Our starting design is a nanobody that sits across a strand of its target, a bacterial ArsC family transcriptional regulator, and reaches the neighbouring helices and loops.

The target sequence is: MSISVYGIKNCNTMKKAFDWLAAKGLSYDFHDYKKAGISDEKIAEWMEQVEPAKLINNRGTTFRKFSDEMKANFKDAAVAKEMMLENQSVIKRPIIEKDGKVVVMGFDDEEYSKVFA

The starting nanobody is: QVQLQESGGGLVQAGGSLRLSCAASGRTFNILIMGWYRQAPGKERELVATITLGGSAYYADSVRGRFTIARDNAKNTVYLQMNSLNPEDTAVYYCNADRYDTSLGPMLEYWGQGTQVTVSS

Predicted complex (target, then binder):
Amino acid sequence: MSISVYGIKNCNTMKKAFDWLAAKGLSYDFHDYKKAGISDEKIAEWMEQVEPAKLINNRGTTFRKFSDEMKANFKDAAVAKEMMLENQSVIKRPIIEKDGKVVVMGFDDEEYSKVFA
Amino acid sequence: QVQLQESGGGLVQAGGSLRLSCAASGRTFNILIMGWYRQAPGKERELVATITLGGSAYYADSVRGRFTIARDNAKNTVYLQMNSLNPEDTAVYYCNADRYDTSLGPMLEYWGQGTQVTVSS
């Protein structure tokens, strides 16, 4: 089982995810998209698995900084992809892959328990 | 409580190669990301390359194809193989590590003291 955690270091949701995985003795590979960015290819791969708008954190400060037009249309796949490429901080965090597949976004103890059981 | 020690810097002619090493010591468990930054005179420190615990590498565009980052997790050591060096690569190169410890809270970032790389034309 390989676990990849995509996100930004130093945020409360990331801390909850890291602590949960550590408490279960699960090893993971952390990808910091503020340092390394996120490729067009990875975003496209995620959008084949998850509805594009669900990848967007529309309640944070980064989302609020986009134009009113983009914010109004963020559910459109092309707009969502443009937003994620323009500023990776708008991407939900963490996005966790298990064996190459997206299994969770954000943190929910019950959901994590089902997925990593 | 992680100490980072760089080595392998020096003077090299354009077109040449150098290999930087950085060994981590102290509390080295859960070093999730290691990497290299550089700072040329009068410029801001910039990211050169990173490598995750699982071996996934990222490179700045200016070095992609010329530099290779590698990591030996058993030795807690990161390497930067720098090929086809040009004078614009002249900088102090800093080792960097991100470590996570549940008992300490947030992820902690550590820096080495830096090693000079000088590329002459």

All the structures and outcomes here are computed predictions; none is measured. Residues are numbered sequentially along each chain, not by an antibody scheme.

In the binder's CDR1, Leu32 and Ile33 lie against target Phe30. CDR2 hydrogen-bonds to target Asp29. From CDR3, Tyr100 and Met107 meet target Phe18, while Asp98 and Glu109 between them engage target Lys9 and Lys35.

We begin with Y58T/N96T/G105Q. Binder Tyr58 rests on target Ala36, Asn96 hydrogen-bonds to target Lys35, and Gly105 grazes target Lys15. The modelled interface deteriorates sharply, and the nanobody can no longer be placed reliably. A lost hydrogen bond or crowding at position 105 could be responsible.

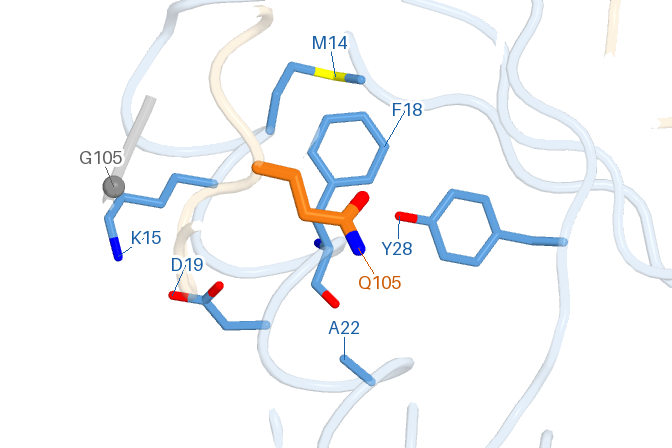
G105Q is laid onto the earlier pose near target Lys15, Phe18 and Asp19, with the old residue gray, the new one orange and the target blue. Throughout, dashed lines are the polar contacts of just the one model drawn; the text counts only contacts that most of the models share.

Next comes I33D/S56L/Y58A. Binder Ile33 touches target Phe30, Ser56 skims target Asp29 and His31, and Tyr58 meets target Ala36. The predicted loss is large, with no dependable pose. One plausible cost is putting a carboxylate, which prefers water, against an aromatic ring.

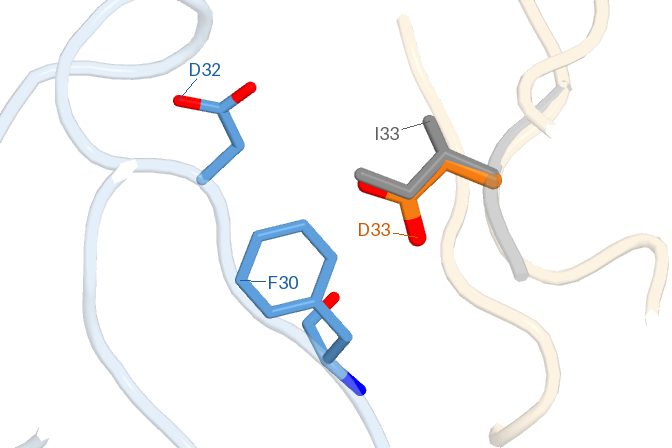
I33D is overlaid on the earlier pose beside target Phe30 and Asp32.

N30G/P106L replaces binder Asn30, which has no stable target contact, and Pro106, which brushes target Asn10. Predicted binding is greatly improved. The new residues touch no more than the old, but binder Tyr100 now lies against target Asp19 and hydrogen-bonds to the backbone of target Lys15. Perhaps removing the rigid proline lets CDR3 settle, though neither substitution is tested alone. We carry both forward as the best design so far.

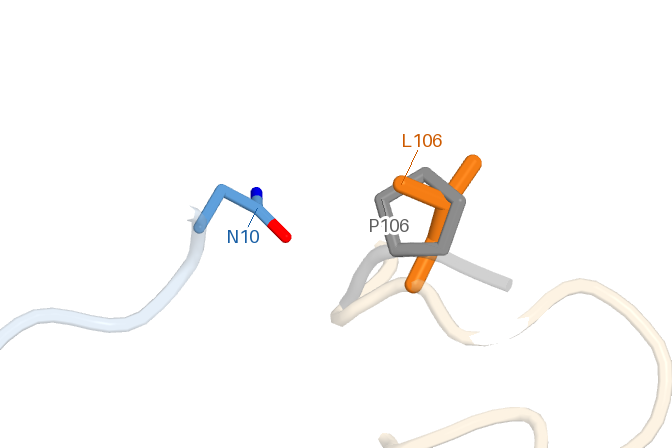
P106L is shown beside target Asn10.

On that background, L32I/S56K/Y58N changes binder Leu32, which nestles against target Tyr28 and Phe30, along with Ser56 near target Asp29 and His31, and Tyr58 on target Ala36. This is predicted to destabilize the complex severely, leaving the pose uncertain. Isoleucine branches closer to the backbone than leucine and may fit the rings poorly, but the other substitutions could contribute.

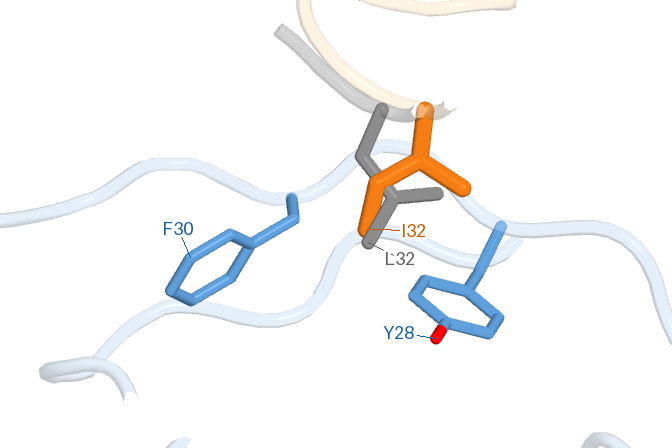
L32I appears with target Tyr28 and Phe30.

In T52N/G54R/Y58V, binder Thr52 and the Gly54 backbone start out hydrogen-bonded to target Asp29, with Tyr58 on target Ala36. Predicted binding is reduced. Asn52 and Arg54 still touch that aspartate, but both hydrogen bonds are gone. Val58 keeps the alanine contact, while binder Leu47 and Thr50 lose touch with target Lys35. A new bond from Arg54 to target Ser2 apparently cannot compensate.

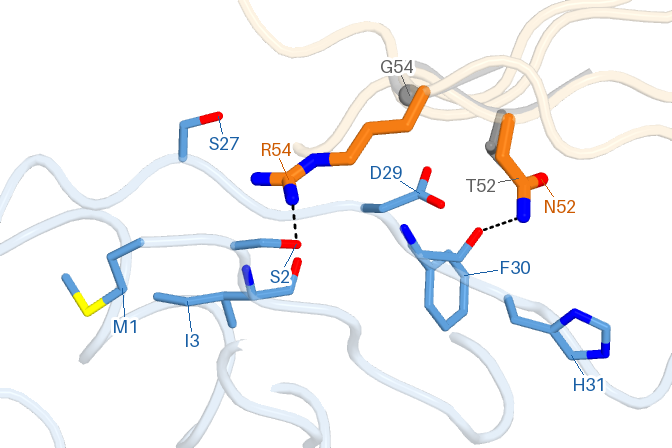
G54R and T52N are drawn with target Ser2, Asp29 and His31.

Now consider Y58N/L104R/M107F. Binder Tyr58 meets target Ala36, and Leu104 has no lasting partner. Met107 lies against target Lys9, Phe18 and Phe30, with a backbone hydrogen bond to target Asn10. Predicted binding is essentially unchanged, so the design is set aside. Phe107 keeps the packing without the backbone bond, and Tyr100 loses its bond to target Lys15. Meanwhile, Asn58 holds the alanine contact and bonds to the backbone of target Lys35, and Asp98 gains packing against target Lys9. These changes may simply cancel.

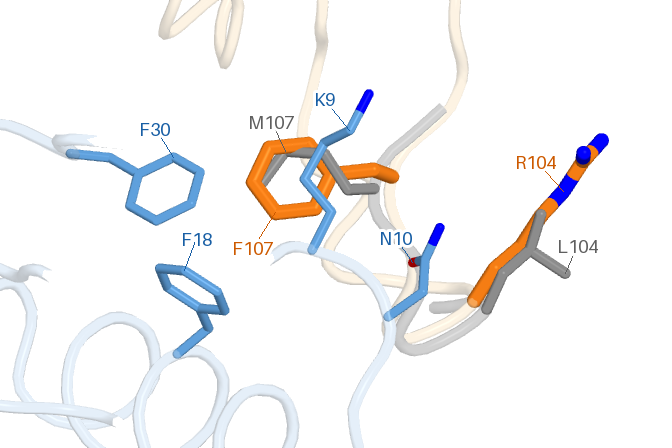
M107F and L104R are shown with target Lys9, Asn10, Phe18 and Phe30.

L32W/G105W puts tryptophans in place of binder Leu32, on target Tyr28 and Phe30, and Gly105, which grazes target Lys15 and Asp19. The result is a large predicted loss. No reliable pose emerges, and one or both sites may lack room for such a big ring.

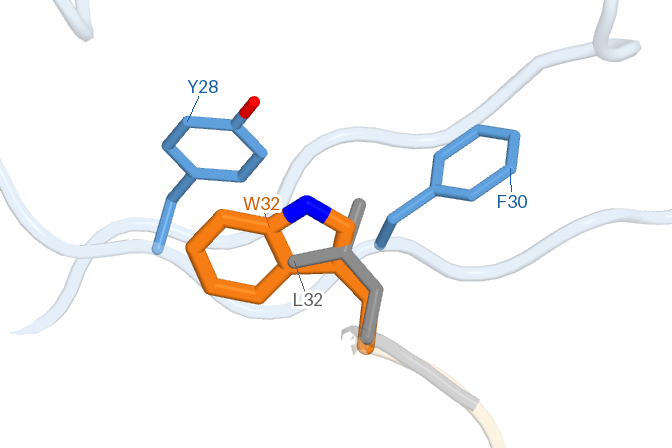
L32W appears beside target Tyr28 and Phe30.

With F29S/L104R/L106R, binder Phe29 and Leu104 have no persistent target contacts, and Leu106 only brushes target Asn10. The substitutions are predicted to stabilize the complex. Ser29 and Arg104 remain unengaged and Arg106 touches just as lightly, so the contacts do not explain the gain. This becomes the best design so far.

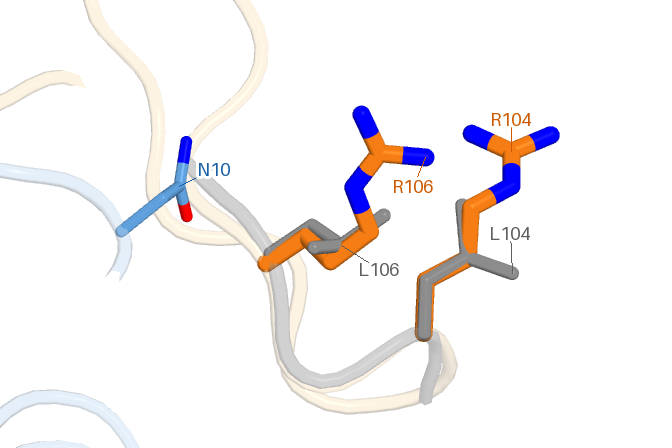
L106R and L104R are drawn with target Asn10.

From there, T52W/E109A replaces binder Thr52, hydrogen-bonded to target Asp29, and Glu109, which now forms salt bridges with both target Lys9 and Lys35. The pair is predicted to be very harmful, and the binder's placement becomes unclear. Removing polar partners from two parts of the site is a likely cause.

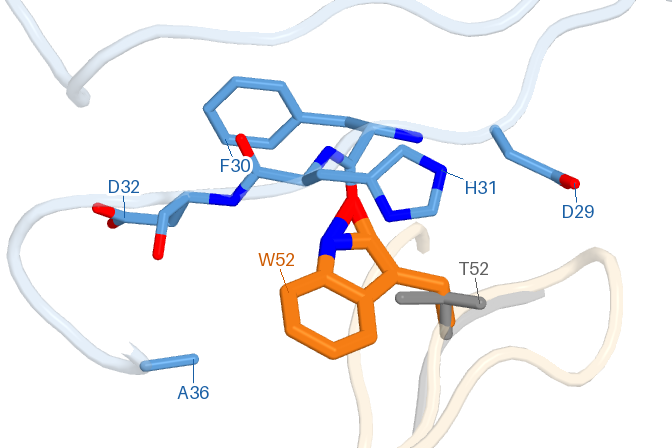
T52W is shown near target Asp29, Phe30 and His31.

G30N/R106L restores earlier residues at binder Gly30, which has no stable partner, and Arg106, at the edge of target Asn10. This is predicted to be harmless but no help, and the best design so far stands. Contacts at both positions stay as they were. Unless the two effects cancel, this suggests that the earlier gains came from replacing Pro106, and then from F29S, L104R or both.

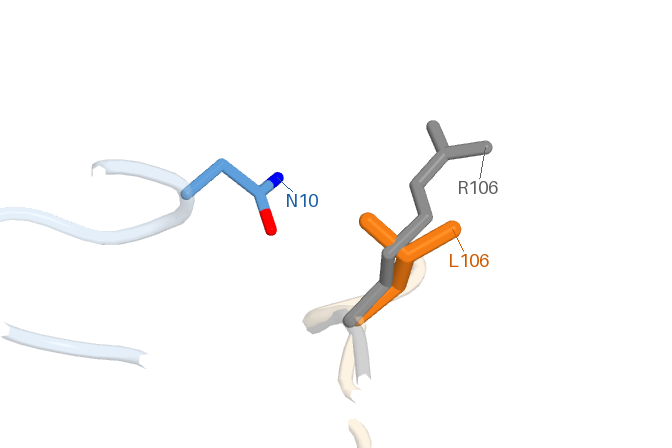
R106L appears next to target Asn10.

Take Y58M/Y100V/E109W. Binder Tyr58 lies against target Lys35 and Ala36, Tyr100 touches target Phe18 and hydrogen-bonds to target Asp19, and Glu109 pairs with the two target lysines. Predicted binding is greatly reduced, with no trustworthy pose. Valine lacks tyrosine's ring and hydroxyl, and tryptophan lacks glutamate's charge, so either could matter.

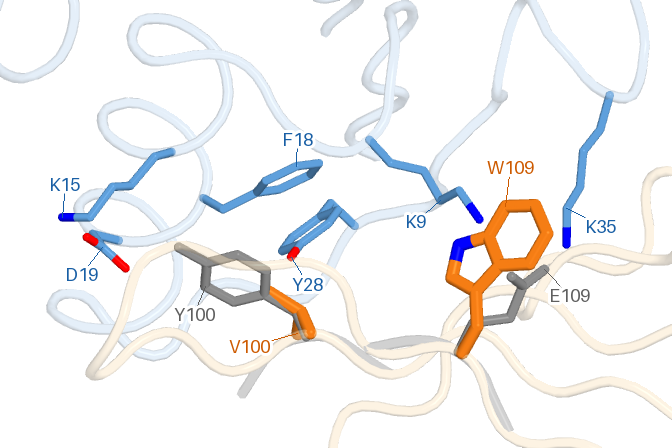
Y100V and E109W are laid onto the earlier pose near target Lys9, Phe18, Asp19 and Lys35.

S29F/G30S/Y58K alters binder Ser29 and Gly30, neither steadily touching the target, and Tyr58, on target Lys35 and Ala36. The modelled interface deteriorates. Lys58 keeps only the alanine contact. A positive charge may be unwelcome beside a target lysine, although restoring Phe29 could also undo an earlier gain.

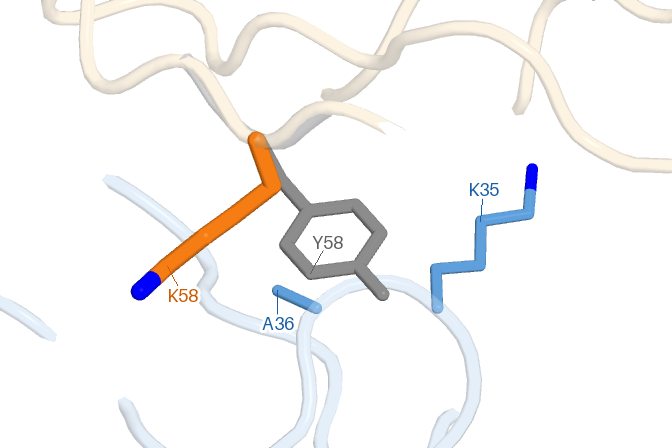
Y58K is drawn with target Lys35 and Ala36.

In G105A/E109Y, the outgoing binder residues are Gly105, lightly touching target Lys15 and Asp19, and Glu109, bridging target Lys9 and Lys35. A large predicted loss follows. Ala105 keeps the same light contacts, whereas Tyr109 merely leans on target Lys9, with both salt bridges gone. That points to the missing charge, though the glycine's flexibility may also matter.

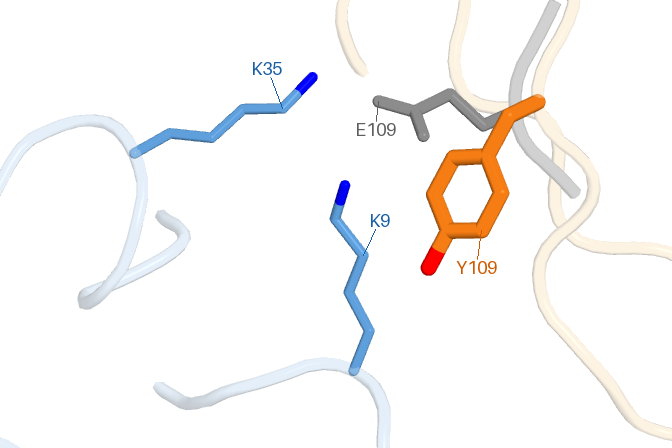
E109Y is shown with target Lys9 and Lys35.

T52R/S56V/D98N changes binder Thr52, bonded to target Asp29, and Ser56, which skims that residue and target His31. It also replaces Asp98, which pairs with target Lys9 and Lys35 but sits near the like charge of target Asp32. The modelled interface deteriorates severely, and no pose is dependable. Any relief of repulsion seems outweighed by the lost salt bridges, the CDR2 changes, or both.

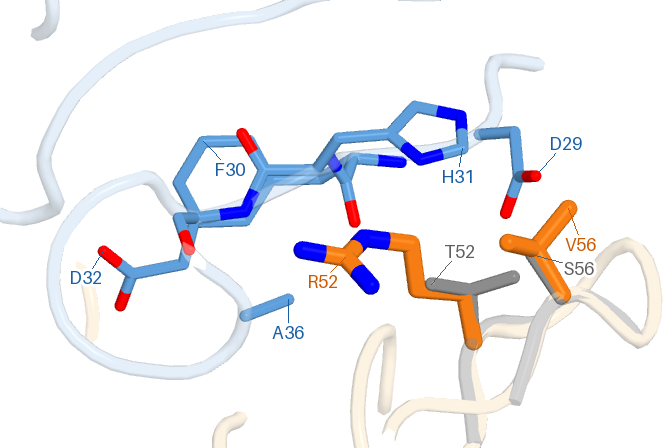
T52R and S56V are overlaid on the earlier pose near target Asp29 and His31.

S56Y/Y58N revisits binder Ser56, at the fringe of target Asp29 and His31, and Tyr58, on target Lys35 and Ala36. Predicted binding stays about level, and neither substitution is kept. Tyr56 rests on target His31, while Asn58 again touches the alanine and bonds to the lysine's backbone. That bond may make up for the ring, which suggests that Y58N was not the main problem in L32I/S56K/Y58N.

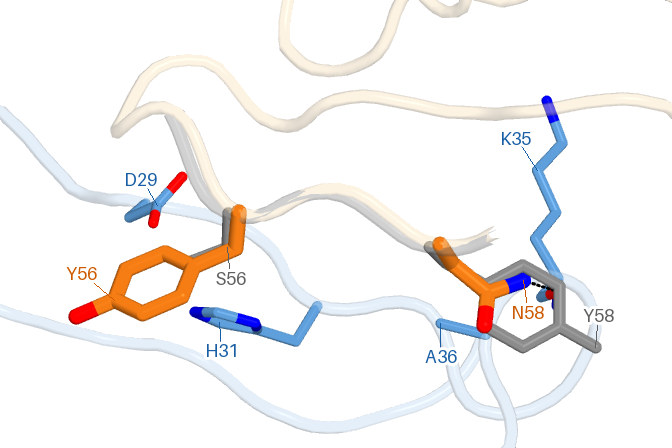
Y58N and S56Y appear with target Asp29, His31, Lys35 and Ala36.

I33F/M107D replaces binder Ile33 and Met107, which share target Phe30; the methionine also reaches target Lys9, Asn10 and Phe18. The design is predicted to destabilize the complex strongly, and its placement is unresolved. Aspartate probably suits this aromatic surface poorly, and a ring at position 33 may crowd it.

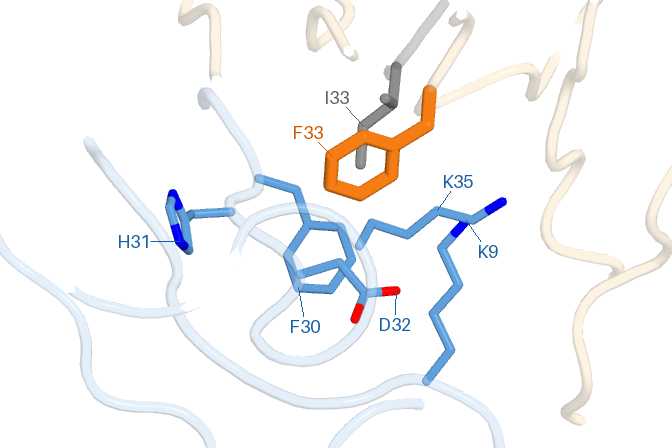
I33F is drawn near target Lys9, Phe30 and Lys35.

T50N/T52I exchanges binder Thr50, against target Lys35, and Thr52, bonded to target Asp29. The outcome is a predicted loss. Asn50 bonds to the backbone of target Lys35, and binder Ile33 gains contact with that lysine as Leu47 loses it. Ile52 touches target Asp29 and His31 but has no hydroxyl, and the backbone bond from binder Leu53 to the aspartate disappears too. Again, packing seems a poor replacement for hydrogen bonds here.

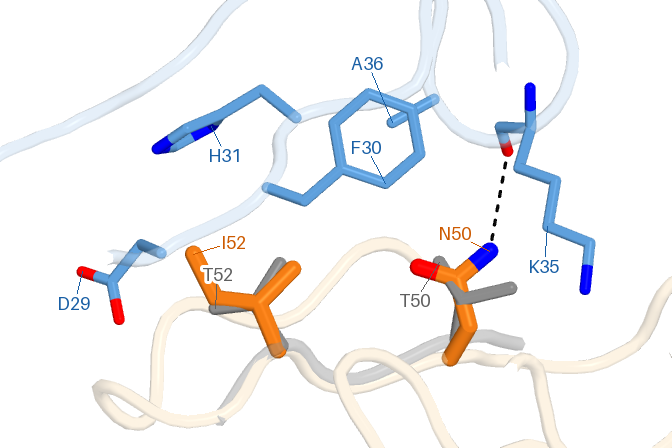
T52I and T50N are shown with target Asp29, His31 and Lys35.

The best design overall is therefore F29S/N30G/L104R/P106R, a large predicted gain over the start, with a confidently modelled interface.

Its sequence is: QVQLQESGGGLVQAGGSLRLSCAASGRTSGILIMGWYRQAPGKERELVATITLGGSAYYADSVRGRFTIARDNAKNTVYLQMNSLNPEDTAVYYCNADRYDTSRGRMLEYWGQGTQVTVSS

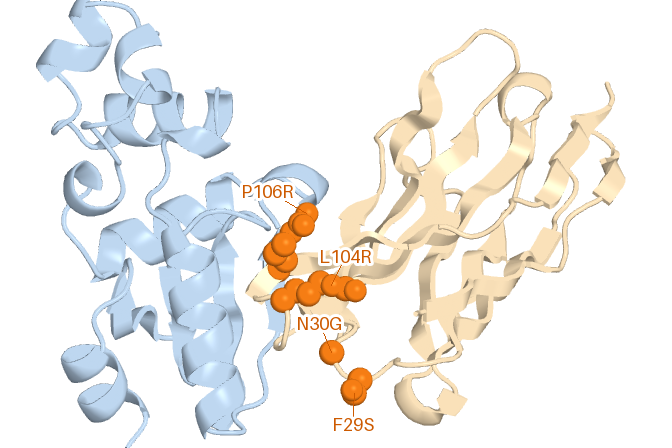
The whole final complex shows the target in pale blue, the binder in pale orange, and side chains that differ from the start as orange spheres.

So what does this target want? Because the substitutions come in groups, the lessons for single positions are inferences. The predictions favor acidic side chains at binder positions 98 and 109, facing target Lys9 and Lys35, with Asn96 alongside. They favor a small hydroxyl side chain at 52, joining the backbone of 53 and 54 around target Asp29. For the target's Phe18, Tyr28 and Phe30, they favor nonpolar cover from binder Leu32, Ile33 and Met107, where phenylalanine also seems tolerated, and from Tyr100, which also bonds to target Asp19. Binder position 58 accepts tyrosine or asparagine, and 105 is safest left as glycine.

The predicted gains come at the margins, from designs that replace Pro106 and make noncontacting hydrophobic residues polar. The predictions favor making changes there, while avoiding acids against the aromatic patch, extra bulk at 32 or 33, and any loss of the binder's salt bridges or its hydrogen bonds to target Asp29.